User: How does a small protein grip a surface where exposed hydrophobic side chains lie among charged ones? The target is DNA polymerase subunit beta from an unclassified Prevotella.

Target sequence: MLDRAQTIEKLKSTREYLSEHYGVSSMLLFGSVARNEQKEDSDVDVCVEMKPNLFKQAGVKCYLQELLGCSVDVVRMRESMNQLFKQQILKYGVRVY

Starting minibinder: MSKEDIEELYREFKKVLKSVPGLKKVDGEGSEEYLENYEVDDPEEEKKVLKAFQEIAEKIANR

Reply: It has to cover nonpolar surface while finding partners for any charges it shields from water. Every structure and outcome here is computed rather than measured. Each design is compared with the parent sequence, meaning the best one so far.

User: Would swapping the parent sequence for Y34Q/E36I/K47Y improve binding?

Reply: No, a large setback is predicted. Binder loop residues Y34 and E36 only graze the target, while K47 in helix 2 forms a salt bridge with target D45. Tyrosine cannot supply that charge, but this design has no reliable pose, and no single edit can be blamed.

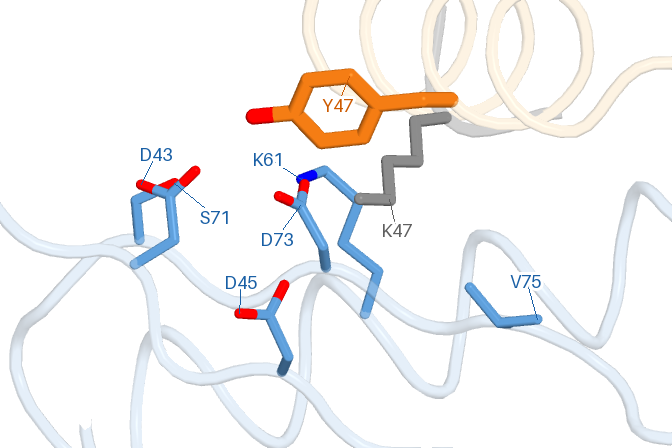
K47Y overlaid on the parent's pose, with the old side chain gray, the new one orange, and target residues including D45 and D73 blue. Dashes in these pictures mark polar contacts in a single prediction; the text counts only contacts that most of the models share.

User: Does Y34R weaken or strengthen the association?

Reply: It is predicted to weaken it. The loop tyrosine brushes target N53 and F55, whereas arginine finds no lasting partner. Such light contact hardly explains the loss.

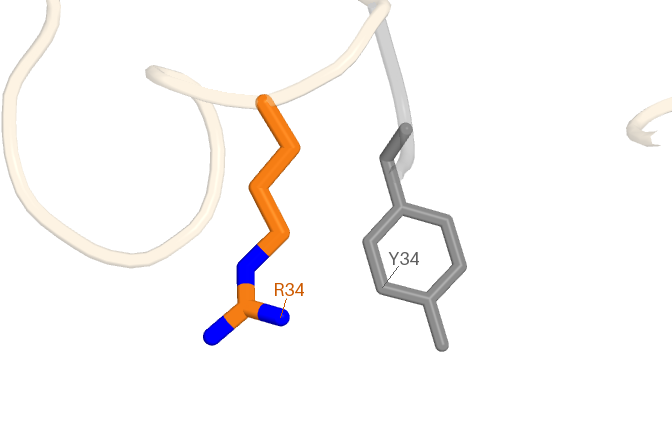
Y34R with the parent overlaid on the new pose and no target residue near enough to draw.

User: Is E36T/E46W/L50Y a better binder than the parent sequence?

Reply: No, it is modelled as far poorer, with no dependable placement. In the parent's helix 2, E46 pairs with target R78, and L50 rests against target Q57, A58 and V74. Two bulky rings may crowd this area, though their effects are not separated.

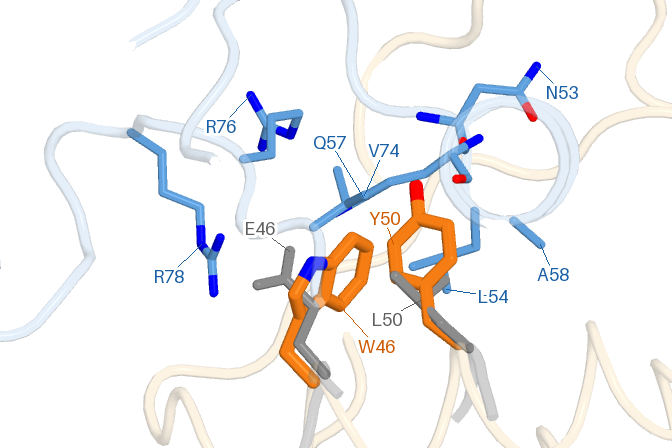
L50Y and E46W overlaid on the parent's pose, near target Q57, A58, V74 and R78.

User: Sort K47Y alone: stronger binder, weaker binder or no change?

Reply: Weaker, by prediction. Tyrosine still lies against target D73 but gives up the salt bridge to target D45, suggesting that this acidic patch prefers a positive charge.

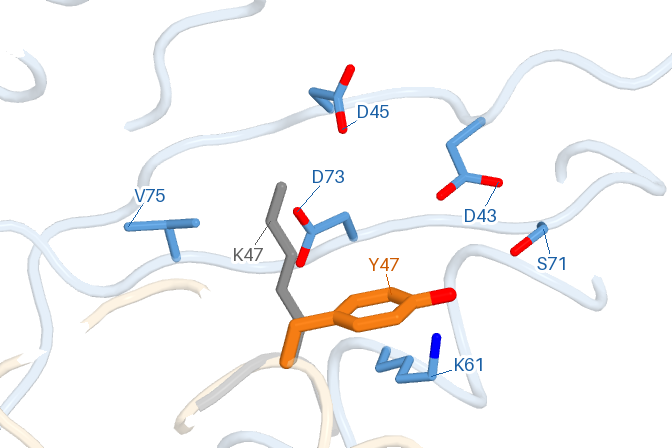
K47Y beside target D43, D45 and D73.

User: What is the effect of K47N?

Reply: Negative, as computed. Asparagine hydrogen-bonds to target K61 and D73, yet apparently cannot make up for the lost salt bridge. As with tyrosine, binder E46 also loses contact with target V75 and the R76 backbone.

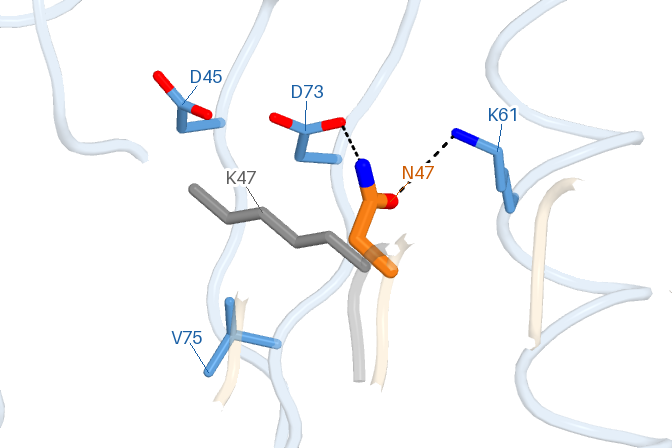
K47N among target D45, K61 and D73.

User: Would adopting Q54L improve binding?

Reply: No, it is a predicted lateral change. This helix 2 position keeps touching target K61 and C62, and trades a hydrogen bond with target Q65 for packing against target A58. The two may offset each other.

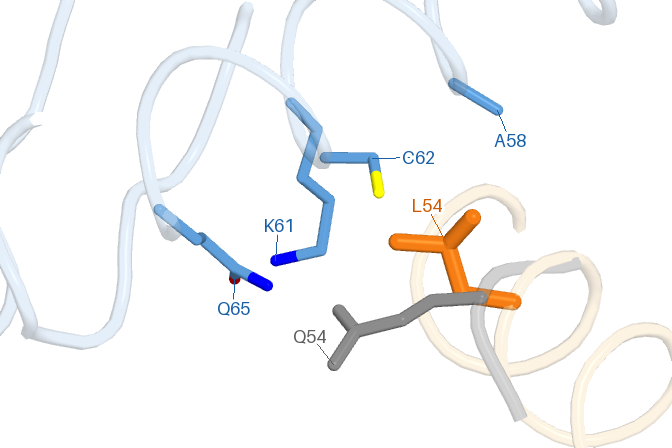
Q54L with target A58, K61, C62 and Q65.

User: Does L50V weaken or strengthen the association?

Reply: Neither, in the model. The shorter valine keeps target Q57 and A58 and touches target K61 instead of V74, so a smaller aliphatic side chain seems tolerable.

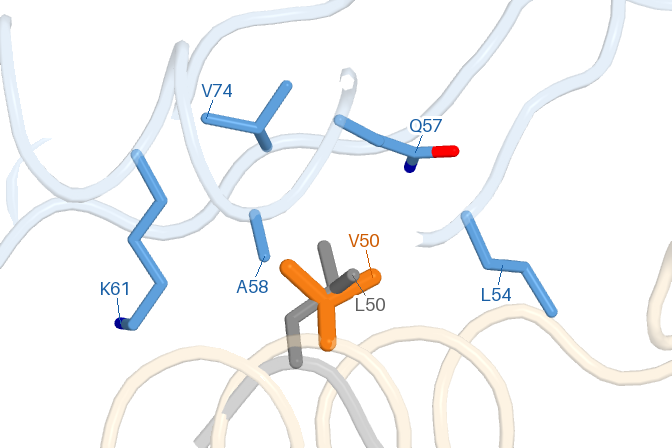
L50V near target Q57, A58, K61 and V74.

User: Is the E46K version a better binder?

Reply: No, it is predicted to be far poorer. Binder E46 hydrogen-bonds to target Q57 and the R76 backbone, and forms a salt bridge with target R78. Lysine reverses the charge, plausibly repelling that arginine, although its pose is too uncertain to confirm this.

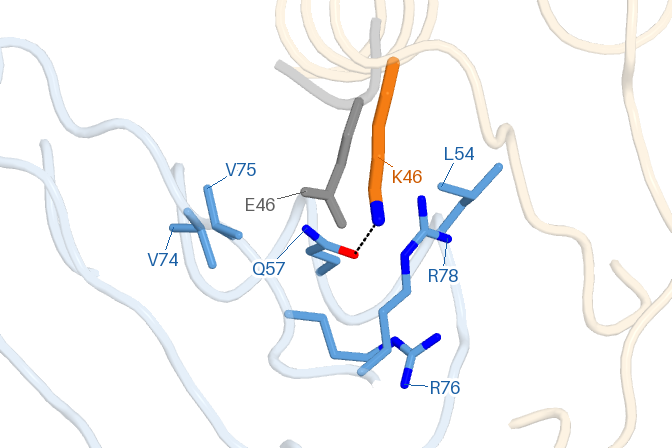
E46K near target Q57, R76 and R78.

User: Which bin takes E36R/Y38F/K51L: stronger, weaker or no change?

Reply: Weaker, as modelled. All three binder positions start at the fringe of the interface, and only the new loop arginine packs more closely, against target N53. Meanwhile binder E46 and L50 lose some contacts, which may outweigh new salt bridges from binder K47.

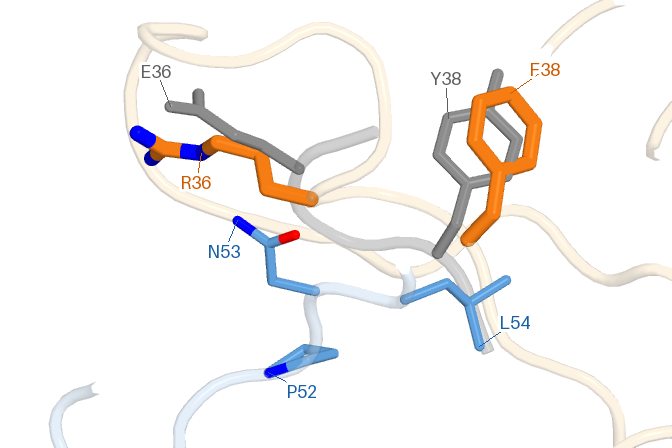
Y38F and E36R beside target P52, N53 and L54.

User: What is the effect of L35D?

Reply: Neutral, by prediction. The binder loop gives up leucine's packing against target F55, and aspartate merely skims target N53. New contacts may compensate, including a salt bridge from binder E32 to target K56.

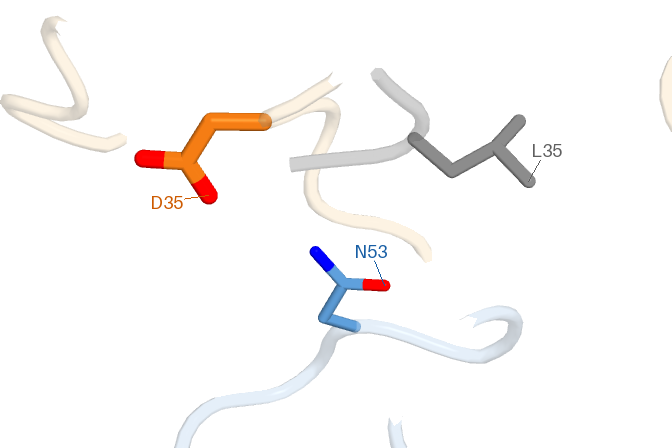
L35D near target N53, with the parent overlaid on the new pose.

User: Would switching to E39D/E46K/L50T be an improvement?

Reply: No, a large setback is computed, with no trustworthy pose. The edits shorten binder E39, the strand residue pairing with target R76, and make position 50 more polar. They also repeat E46K, which alone could account for a loss this large.

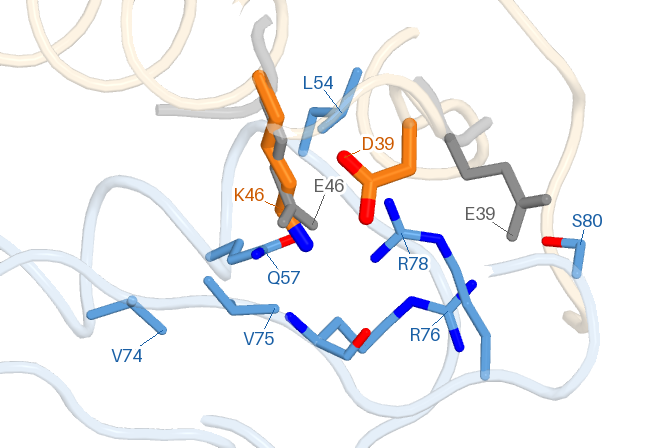
E46K and E39D overlaid on the parent's pose, near target R76, R78 and S80.

User: Does V40Q weaken or strengthen binding?

Reply: It weakens predicted binding. This binder strand position keeps its backbone hydrogen bond to target R78 but no longer packs against target L54. Polar glutamine is probably a poorer neighbour for that leucine.

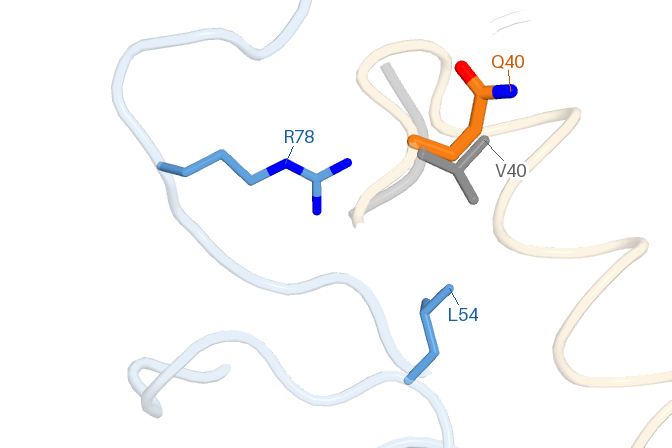
V40Q with target L54 and R78.

User: Is F13M a better binder than the parent sequence?

Reply: Yes, it is predicted to be better, and it becomes the parent sequence. Both side chains reach from helix 1 to target F55. Flexible methionine may fit the ring more comfortably, but the unchanged contacts leave the gain unexplained.

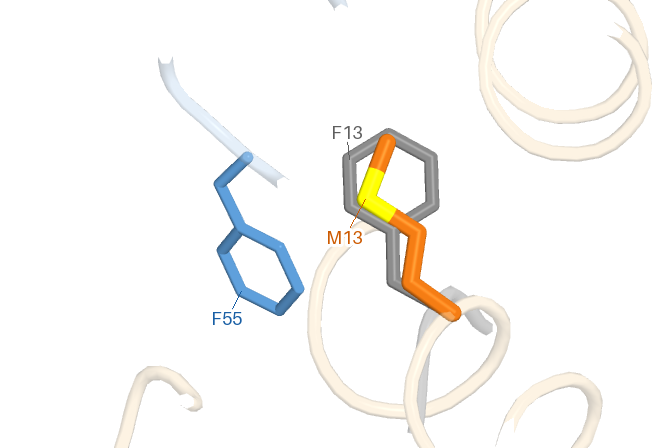
F13M beside target F55.

User: Sort Q54T on that parent: stronger, weaker or no change?

Reply: No change is expected. Threonine still meets target K61 and C62 without hydrogen-bonding to target Q65. As with leucine, that bond looks dispensable.

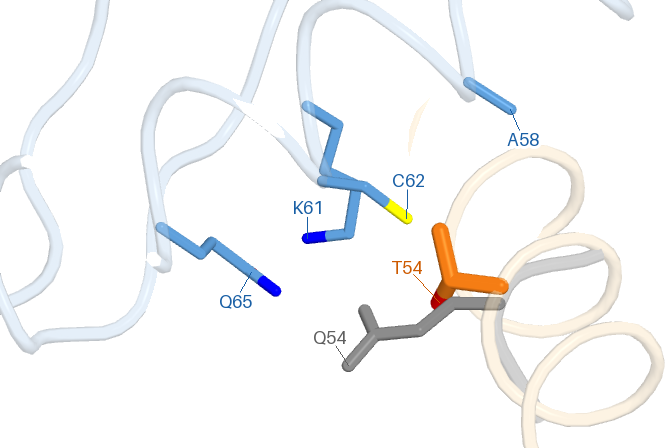
Q54T near target K61, C62 and Q65.

User: How does L35F/Y38L/Q54A affect binding?

Reply: Negatively, in the model. Binder F35 gains a backbone hydrogen bond with target L54, and binder L38 packs against the same residue. However, the small alanine loses target C62 and Q65, and binder P43 loses target M81. The losses may dominate, but no edit is isolated.

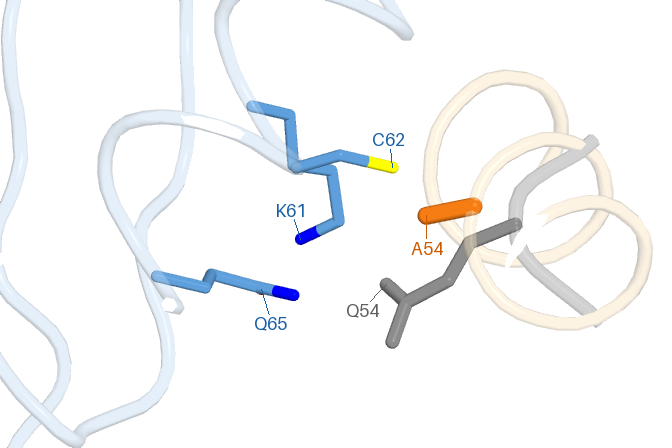
Q54A with target K61, C62 and Q65.

User: Would swapping the parent sequence for E36A/P43V/A57M improve binding?

Reply: Yes, an improvement is predicted, and all three edits join F13M in the parent sequence. In helix 2, valine keeps proline's contacts with target M81 and F85 and adds target V75. Methionine reaches target F55 and A58, where alanine has no steady contact. Binder position 36 stays peripheral, while nearby E33 gains bonds to target N53 and K56. Broader hydrophobic coverage is a plausible reason, but the credit belongs to the set.

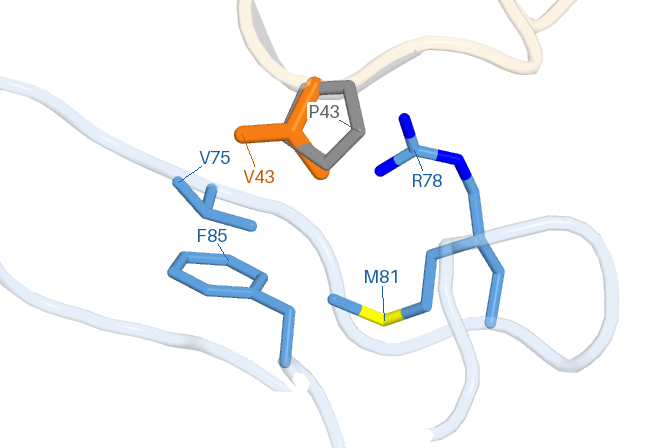
P43V among target V75, M81 and F85.

User: Does Y10F/N37D/L50F weaken or strengthen the association?

Reply: It is computed to weaken it. Binder position 10 in helix 1 still meets target F55, and loop position 37 keeps its backbone bond to target P52. Binder F50 gains target L54 and K61 but leaves V74. Its bulk might shift the helix, since binder D41 and E46 lose hydrogen bonds, though the other edits could contribute.

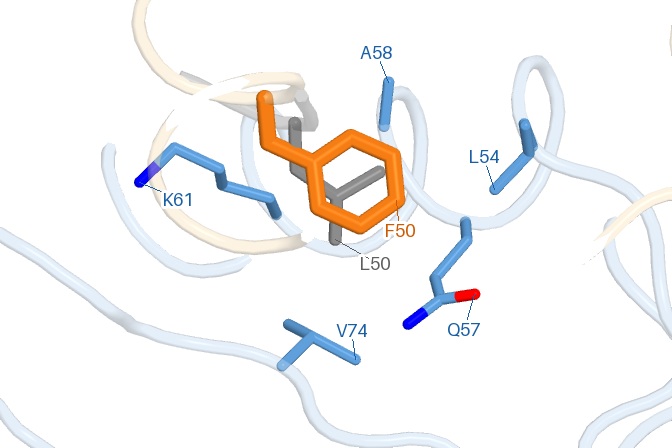
L50F near target L54, Q57, A58 and K61.

User: Is I6R/E33D/L50V the better binder?

Reply: No, it is predicted to be poorer. Binder position 6 in helix 1 has no stable target contact either way. The shorter D33 loses the hydrogen bond to target N53 and the salt bridge to target K56, and neighbouring binder L35 loses its hold too. L50V alone is neutral in an earlier parent, so suspicion falls on the other edits or the combination.

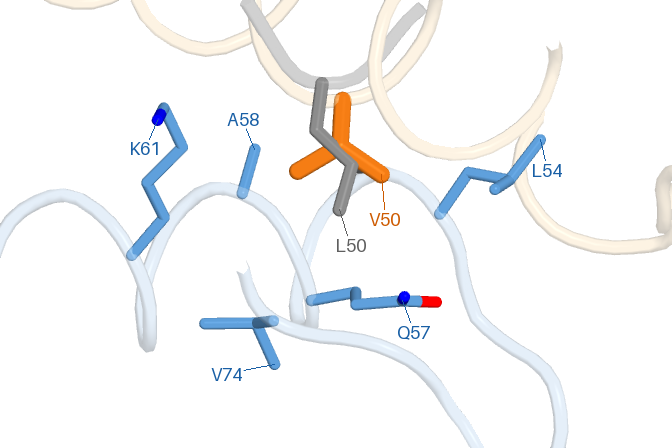
L50V beside target Q57, A58 and K61.

User: Where does L9K belong: stronger, weaker or no change?

Reply: Weaker, as modelled. Leucine in helix 1 lies against target F55, while lysine makes no persistent contact, and binder E33 and L35 lose bonds as well. A charge probably suits this nonpolar cluster poorly.

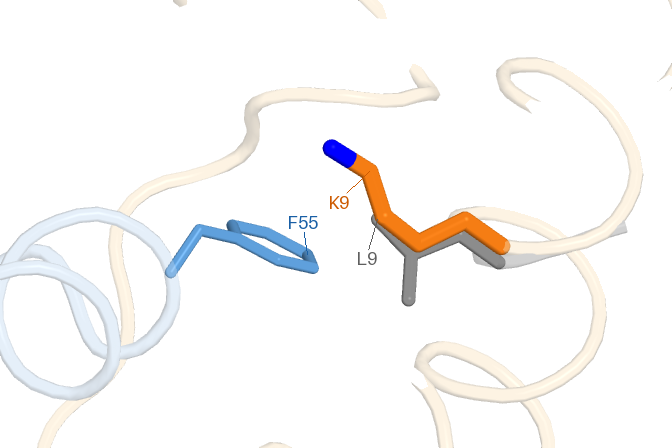
L9K near target F55.

User: Which design is best overall?

Reply: The one carrying F13M/E36A/P43V/A57M. It is predicted to bind far better than the start, with a confidently modelled interface.

Final sequence: MSKEDIEELYREMKKVLKSVPGLKKVDGEGSEEYLANYEVDDVEEEKKVLKAFQEIMEKIANR

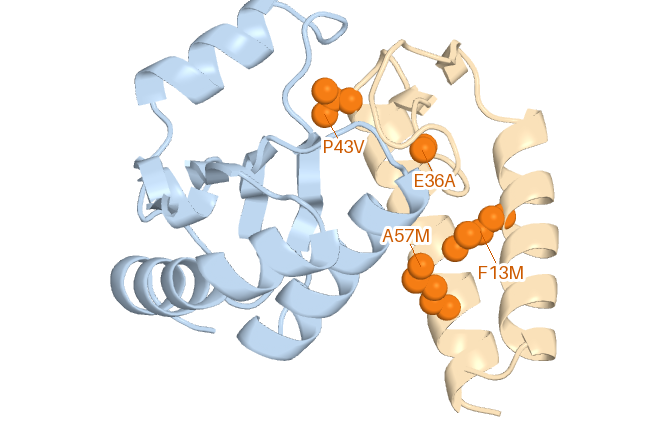
The whole final complex, with the target pale blue, the binder pale orange, and side chains that differ from the start as orange spheres.

User: What does this target want from a binder?

Reply: The predictions favor hydrophobic cover for target F55, supplied by binder L9, Y10, M13, L35 and M57. Along helix 2, they favor nonpolar packing from V43 against target V75, M81 and F85, and from binder L50 and F53 around target A58. Binder V43 and M57 are supported only as a set with A36.

Among polar contacts, they favor glutamate at binder position 46, facing target Q57, R76 and R78. They also favor binder K47 by the target's aspartates, although its salt bridge is absent from the final model. Binder E33 and E39 pair with target K56 and R76, but neither is tested alone. Binder position 54 tolerates leucine or threonine, and position 50 can accept valine.

Above all, the predictions argue against lysine at binder position 46. They also disfavor lysine at 9, arginine at 34, glutamine at 40 and, less certainly, aromatic rings at 50.